Target, a 3'-5' exonuclease from Azovibrio restrictus: MIFGTRFFRSAPALPPGLEEAVQIRQALPRPDPQTLLGKASFALVDVDVTGTSTRTDRVTGFAVAIIEGDGLDMGQLHHFPFDPDDRQATLEATARFFRQIGRLPLVTYNSAFVVAMLDKLLEQQGAPTLAQEKWLDLLWLMPALHGGELTEHAGLLDWVRELGLPVIGQHHALADVYAMAHLFLIALERAEAQGMQTLEDLERSQSSRRWLRG

Starting design, a 92-residue minibinder: MKTEEEKREKILKVINKDTDKNLDFDSKIQLLDAYGEAIKYAIEGDIEKAVKSLKDAIEKYKKRAKSGDAKRVIKSIEKIYEKLKKVEEEIE

In silico complex, binder last:
Amino acid sequence: MIFGTRFFRSAPALPPGLEEAVQIRQALPRPDPQTLLGKASFALVDVDVTGTSTRTDRVTGFAVAIIEGDGLDMGQLHHFPFDPDDRQATLEATARFFRQIGRLPLVTYNSAFVVAMLDKLLEQQGAPTLAQEKWLDLLWLMPALHGGELTEHAGLLDWVRELGLPVIGQHHALADVYAMAHLFLIALERAEAQGMQTLEDLERSQSSRRWLRG
Amino acid sequence: MKTEEEKREKILKVINKDTDKNLDFDSKIQLLDAYGEAIKYAIEGDIEKAVKSLKDAIEKYKKRAKSGDAKRVIKSIEKIYEKLKKVEEEIE
């Protein structure tokens, strides 16, 4: 135990497997905002939850899909379910989650909810939170880039139906993450067709919509 | 010991694929569509339907494939179909 350290940015007594995953991730460089969209890799993230209340409901699993390069080569699909009352299983799933996302740009649908649920779980484990990350949010990106009748009030399944994509499942984070992969490929195609080139351009598109409509 | 969730994870790891990053946009969407149905059945724990969905996609796309990219989609699906068929045999 090290005494006299001014402040810890992460919990001081993380279990060894989670501590290693956190340290590896923290050593990775953050994404360069000037990275070309066609050369970027992205981590799509969702969670299984017991319900929709960020105060009372809990995370029961992580889902991650990786999009690599100038489109989807169907990346790796990962699902790490756990019983939230099993502390060891929860820690192991969290360590695997951190290893998969690394420092990739993070993408989800409705980041306000997903990040709140994630950070609640991460805080309970003493792990670093993710609210400070620059999340790409399909809730804002899709109406900004696709247009049409659907808005930021639409759900993920509304977009799946609007675009004629397969309905894979409901109430399952892996199905949602795969659907997000479809949406995000379409969002990237629309962004490039509008002359966007970089991660920064994409982030600005969602921030402009969010500011005007929020 | 294997739970239903561990079986699903094993099946889903097989569905992860070595893919061609240079497919045109329509071919990328076709690939996602084909894998989506297989993933649906894998989530439901129905490996037989997952395998069948890939076989059906191969047959459907072969009837229309004219471009190099369309043929590469079929090859990608065939590779995953063969791997998933082996997992089906191991589970059963």

The site combines the helical target residues L174 to E189 with a stretch of strand and loop from E68 to P81 and the loop residues P166, I168 and H172. The binder meets it with helix 1, the following loop and helix 2. All structures and effects on binding described here come from computation, with none measured experimentally. Each design is made from, and compared with, the best one so far, called the parent.

Design 1 carries K28A. In helix 2 of the binder, K28 hydrogen-bonds to the backbone of target D70 and lies against G71. The change is predicted to weaken binding greatly, and no reliable complex is obtained. Alanine has neither the reach nor the amino group of lysine, so an anchor on this target loop is probably lost.

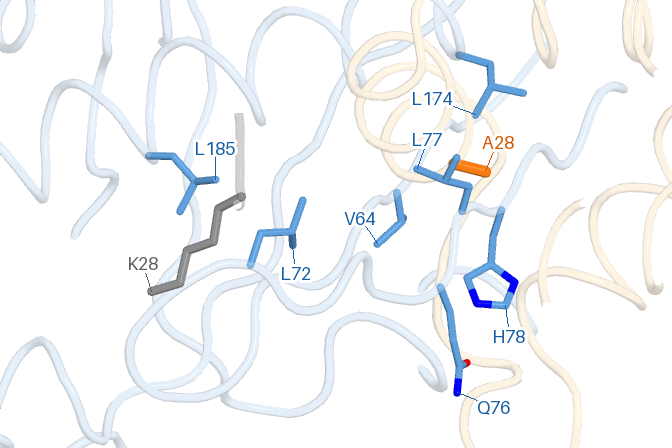
K28A laid onto the parent's pose, with target residues including L72, Q76 and L77; in close-ups the old side chain is gray, the new one orange and the target's residues blue. Each close-up shows one of several predicted models, with close polar atoms joined by dashes; some don't hold up in repeat predictions, and the text doesn't count them.

Design 2 combines L31K+I74V+E88K. Binder L31, in helix 2, only grazes target Y178, while binder I74 and E88, in helix 4, have no stable contact with the target. Predicted binding is essentially unchanged, and the parent is kept. The binder adopts a different pose, in which none of the new residues engages the target steadily, so little can be concluded about any one of them.

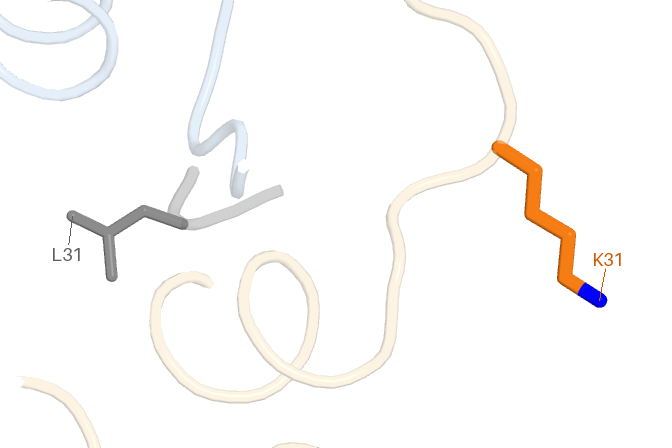
L31K, with the old binder laid onto the new pose and no target residue near enough to draw.

Design 3 introduces K40F in helix 2, where the lysine rests against target I168. The modelled interface deteriorates severely, leaving no trustworthy pose. Lysine can lay its flexible carbon chain on an isoleucine while keeping its charge in water, an arrangement that a rigid, nonpolar ring may be unable to match.

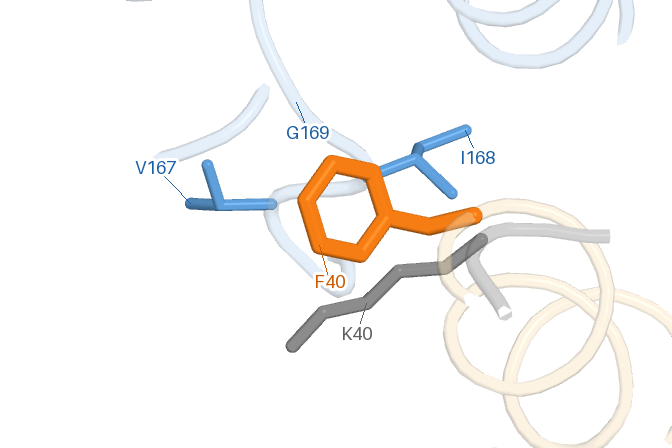
K40F beside target V167, I168 and G169.

Design 4 makes K40Y, replacing the same lysine against target I168. It is predicted to bind more weakly, though the loss is smaller than with phenylalanine. The tyrosine touches target I168 and G169, but binder K28 no longer packs against target G71, nor binder Y35 against target M74. A ring here may shift helix 2 at the expense of contacts elsewhere, with the hydroxyl perhaps making it easier to accommodate.

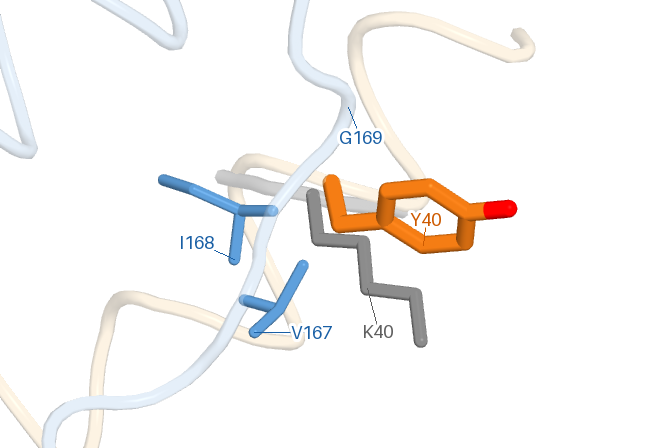
K40Y beside target V167, I168 and G169.

Design 5 carries D33T+R64Q+E88K. Binder D33, in helix 2, makes only glancing contact with target L165, P166 and H182, and neither R64 in helix 3 nor E88 in helix 4 engages the target steadily. Predicted binding is improved, and this design becomes the parent. T33 now packs against target P166, while Q64 and K88 remain uninvolved. An uncharged side chain with a methyl group plausibly suits the proline ring better than a carboxylate does, although this design alone cannot apportion the gain among its changes.

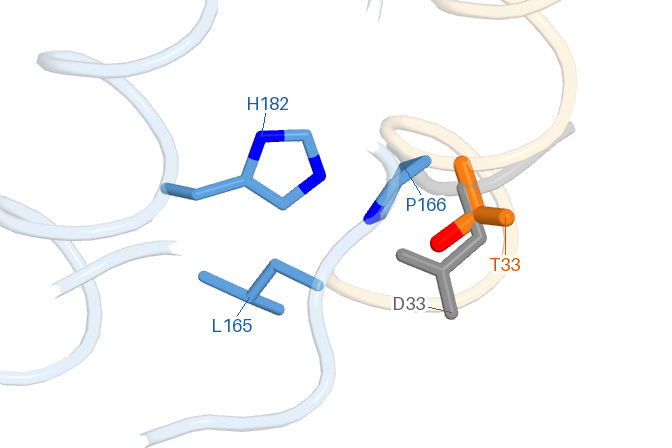
D33T with target L165, P166 and H182.

Design 6 makes D20L+N22D+I43E. In the binder's loop, D20 brushes target L72 and N22 has no lasting contact, whereas I43 in helix 2 sits against target H172, L174 and A175. Predicted binding is sharply reduced, with no dependable placement of the binder. A carboxylate on this largely nonpolar patch would be costly to strip of water, but the loop changes could also be responsible.

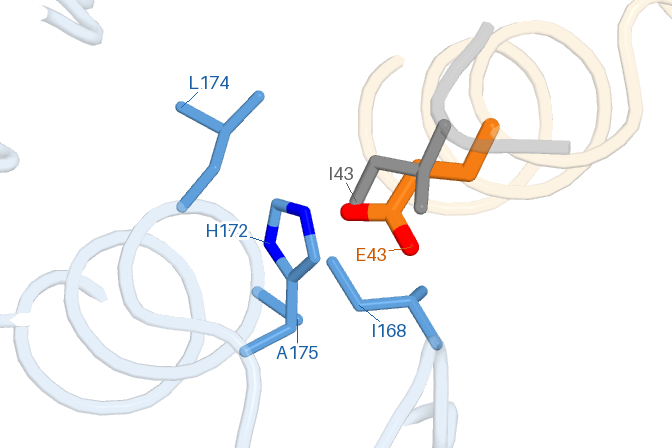
I43E with target I168, H172, L174 and A175.

Design 7 introduces G36M in helix 2, where the glycine backbone hydrogen-bonds to target Y178. The change is predicted to weaken binding substantially. The methionine reaches target P166, I168, A179 and H182, yet the hydrogen bonds to Y178 from the binder backbone at positions 32 and 36 both disappear. Glycine probably lets the helix lie close to the target, and a long side chain may prop it away despite making contacts of its own.

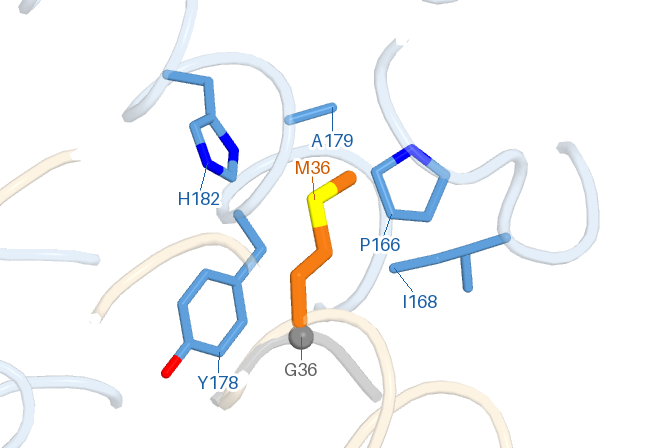
G36M among target P166, I168, Y178, A179 and H182.

Design 8 carries L31K alone. In the present parent, binder L31 packs against target L72. The modelled interface improves greatly, and the change is carried forward. K31 lies against target M74, binder I29 gains contact with target L185, and the backbone hydrogen bond from binder G36 to target Y178 is given up. The lysine's carbon chain can cover the methionine while its charge stays solvated, and helix 2 appears to settle slightly differently. Design 2 contained the same change without benefit, but also carried I74V and lacked D33T and R64Q, so the effect seems to depend on the surrounding sequence.

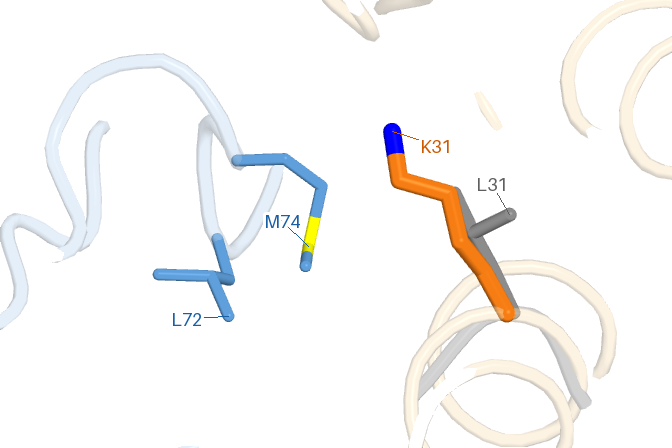
L31K with target L72 and M74.

Design 9 combines I29H+L32V+I39N, all in helix 2. Binder I29 touches target L185, and I39 touches target L77, L174 and Y178. Between them, L32 nestles among target L72, Y178, A181, H182 and L185, with a backbone hydrogen bond to Y178. The design is predicted to bind far more weakly and yields no credible complex. Shortening the central leucine and making both isoleucines polar probably erodes the hydrophobic core of the interface, though the individual effects cannot be separated.

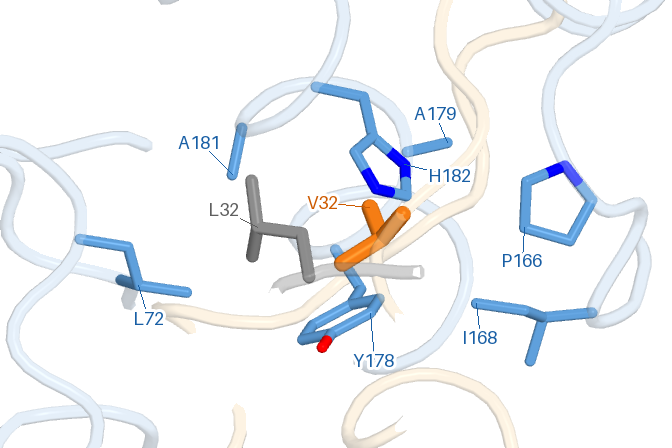
L32V laid onto the parent's pose, with target residues including L72, Y178, A181 and H182.

Design 10 makes N22Q+K40M+I43W. Binder N22 just reaches target D70, K40 rests on target I168, and I43 contacts target H172, L174 and A175. Predicted binding falls steeply, and the binder finds no well-defined position. Tryptophan may be too large for the space that isoleucine fills, and methionine removes the charge at position 40, but neither is tested alone.

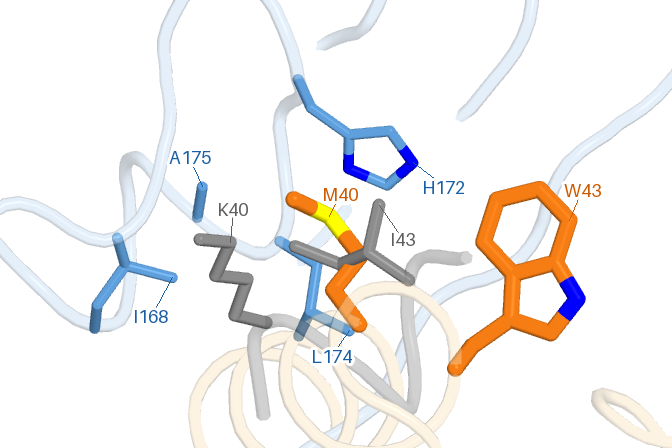
I43W and K40M laid onto the parent's pose, with target I168, H172, L174 and A175.

Design 11 introduces K86E in helix 4, at a binder position with no stable target contact. Predicted binding is greatly reduced, and no reliable pose emerges. The contacts do not explain this, although the charge reversal might affect the binder's own helices or its overall electrostatics.

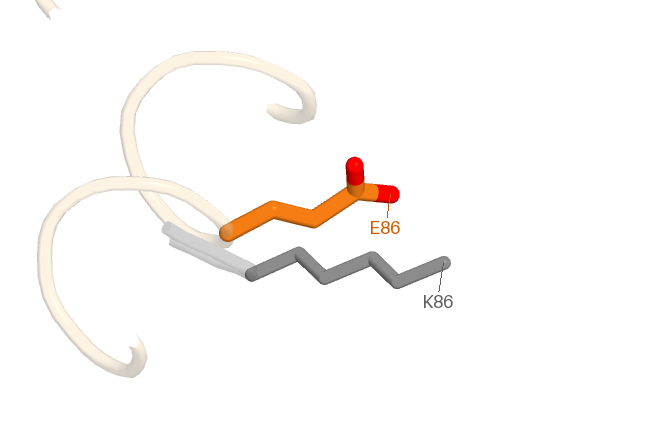
K86E laid onto the parent's pose, with no target residue within drawing range.

Design 12 carries the reversion T33D. Binder T33 packs against target P166, and its backbone hydrogen-bonds to target H182. The modelled interface deteriorates markedly, to the point that the pose is uncertain. Because this change is made alone, it supports the inference that threonine contributed to the gain in design 5 and that a carboxylate is poorly suited to the surface beside P166.

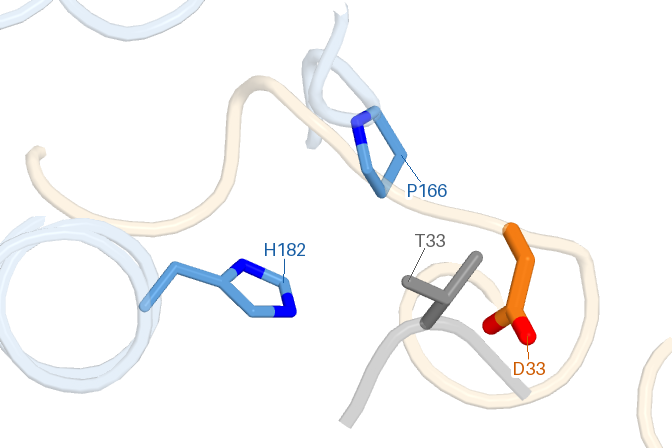
T33D laid onto the parent's pose, next to target P166 and H182.

Design 13 combines E5D+D18E+K40R. Binder E5, in helix 1, touches target P81, D18 in the loop touches target M74, and K40 touches target I168. Together the changes are predicted to weaken binding greatly. R40 keeps its contact, but the shorter D5 scarcely reaches P81 and E18 has no steady partner. Binder K31 and Y35 also lose M74, and binder I29 loses target L185. Every charge is preserved, so side-chain length and shape probably matter, particularly for the packing around M74.

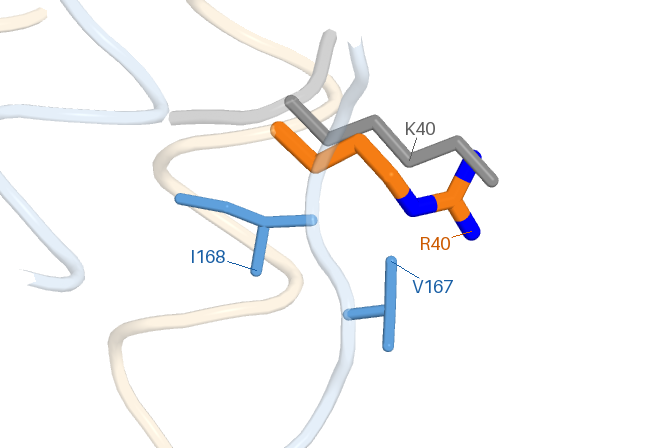
K40R beside target V167 and I168.

Design 14 makes K2Y near the binder's N terminus, where the lysine has no persistent contact with the target. It is predicted to bind much more weakly, without a dependable pose. No lost side-chain contact accounts for the result.

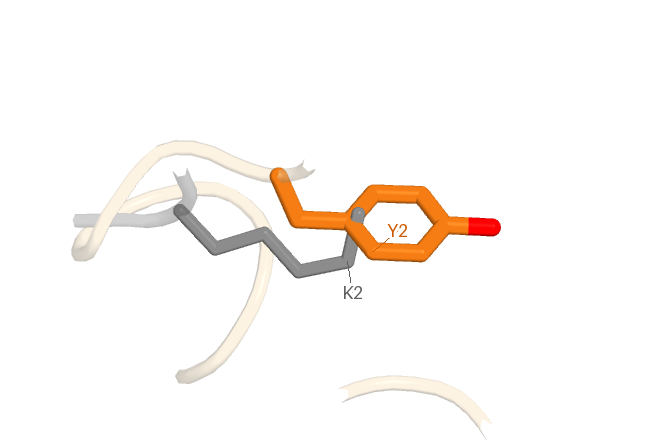
K2Y laid onto the parent's pose, with no target residue close enough to show.

Design 15 introduces I39S in helix 2, where the isoleucine lies against target L77, L174 and Y178. Predicted binding drops sharply, and the complex cannot be placed with confidence. A small, polar serine would leave this hydrophobic patch uncovered. The result suggests that I39N could have contributed to the loss in design 9.

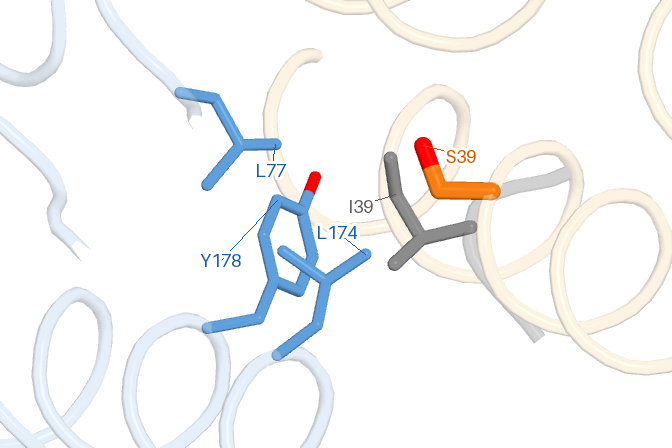
I39S laid onto the parent's pose, facing target L77, L174 and Y178.

Design 16 carries D18E+K31R+L32F. Binder D18 and K31 both touch target M74, and L32 occupies the hollow lined by target L72, Y178, A181, H182 and L185. The modelled interface deteriorates greatly. E18 loses steady contact, R31 trades M74 for a salt bridge with target D73, and F32 touches M74 in place of L72 while keeping its other partners. Binder K28 moves its hydrogen bonding from the backbone of target D70 to that of G71 and L72, and binder K21 shifts its packing from target D73 to E68. The new polar contacts apparently do not compensate for this rearrangement. D18E is shared with design 13, which makes it a suspect without isolating it.

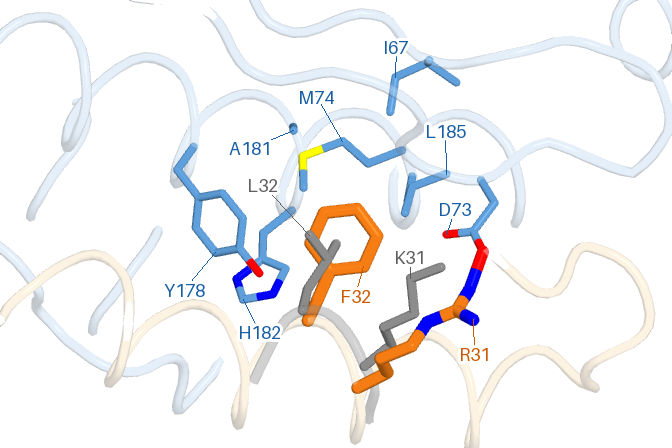
L32F and K31R with target residues including D73, M74, Y178, H182 and L185.

Design 17 makes R8Q+L12F+K40R. In helix 1 of the binder, R8 packs against and hydrogen-bonds to target H79, and L12 touches target L174, while K40 in helix 2 meets target I168. Predicted binding is about the same, and the parent is retained. Q8 loses H79, whereas F12 and R40 keep their partners. Binder N16 gains a hydrogen bond to the backbone of target M74, and binder I39 exchanges target L77 for M74. Gains and losses may cancel. Arginine is tolerated at position 40 in this setting, so it is unlikely to explain design 13 by itself.

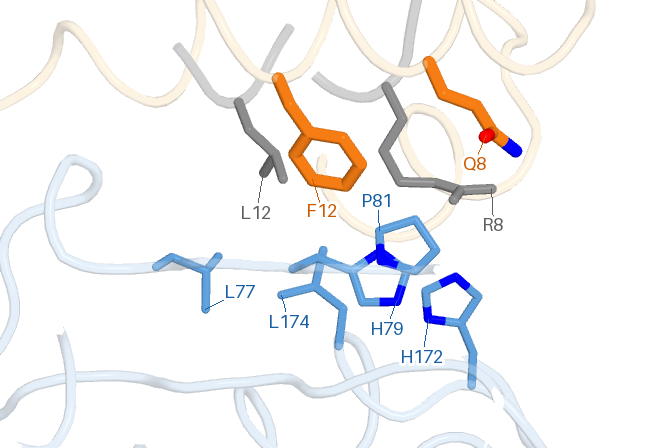
L12F and R8Q with target L77, H79, P81, H172 and L174.

Design 18 combines N22D+F25P+K31Q. Binder N22 grazes target D70, F25 in helix 2 covers target L185, I186 and E189, and K31 lies on target M74. Predicted binding is greatly reduced, and no convincing pose remains. Proline removes the aromatic surface and may distort the helix, D22 could repel D70, and glutamine is shorter than lysine and uncharged. Any of these could contribute.

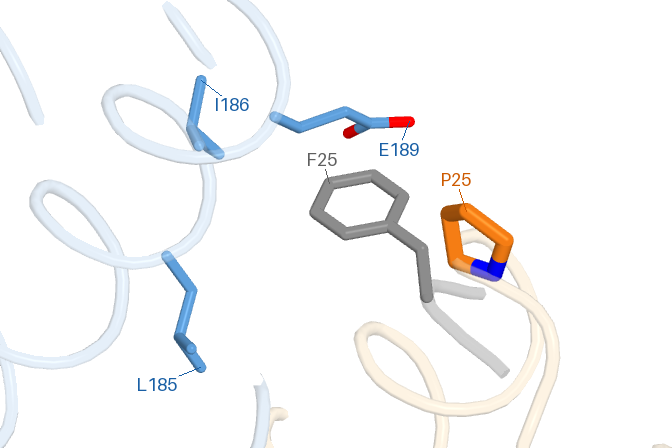
F25P laid onto the parent's pose, opposite target L185, I186 and E189.

The best design overall is design 8, which differs from the start by L31K+D33T+R64Q+E88K. It is predicted to bind much more tightly than the starting design, and its interface is modelled with confidence.

Final sequence: MKTEEEKREKILKVINKDTDKNLDFDSKIQKLTAYGEAIKYAIEGDIEKAVKSLKDAIEKYKKQAKSGDAKRVIKSIEKIYEKLKKVKEEIE

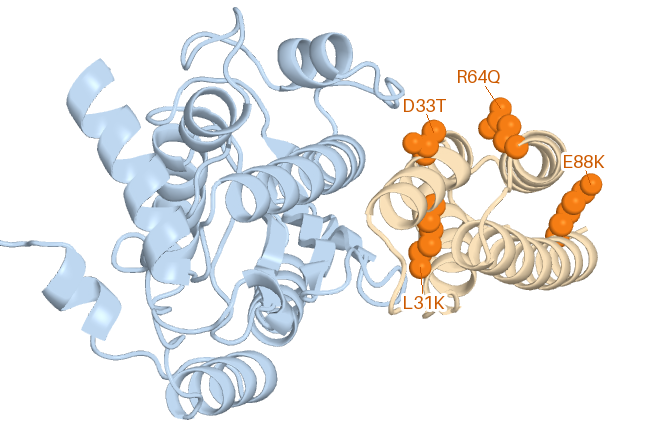
The whole final complex, with the target pale blue, the binder pale orange and side chains that differ from the start as orange spheres.

For this target, the predictions favor a closely seated helix 2 with a hydrophobic face. Binder L32 and I39 cover the region around target Y178, with F25 and I29 on target L185 at one end and I43 on target L174 and A175 at the other. Of these, only the preference for isoleucine over serine at position 39 is tested in isolation. Single changes also favor glycine over methionine at 36, threonine over aspartate at 33 beside target P166, and long, flexible lysines at 28 for the backbone of target D70, at 31 for target M74 and at 40 for target I168. Binder N16, D18 and K21 complete the hold on the target's segment from E68 to L77, while positions 8 and 12 appear more tolerant.

The predictions argue against bulk at position 36, aromatic rings at 40, small or polar residues on the hydrophobic face, and changes that loosen the packing around target M74. They also favor keeping binder K2 and K86, for reasons the contacts do not reveal. Added contacts alone are a poor guide, since several designs gain them locally while losing others and are predicted to bind more weakly.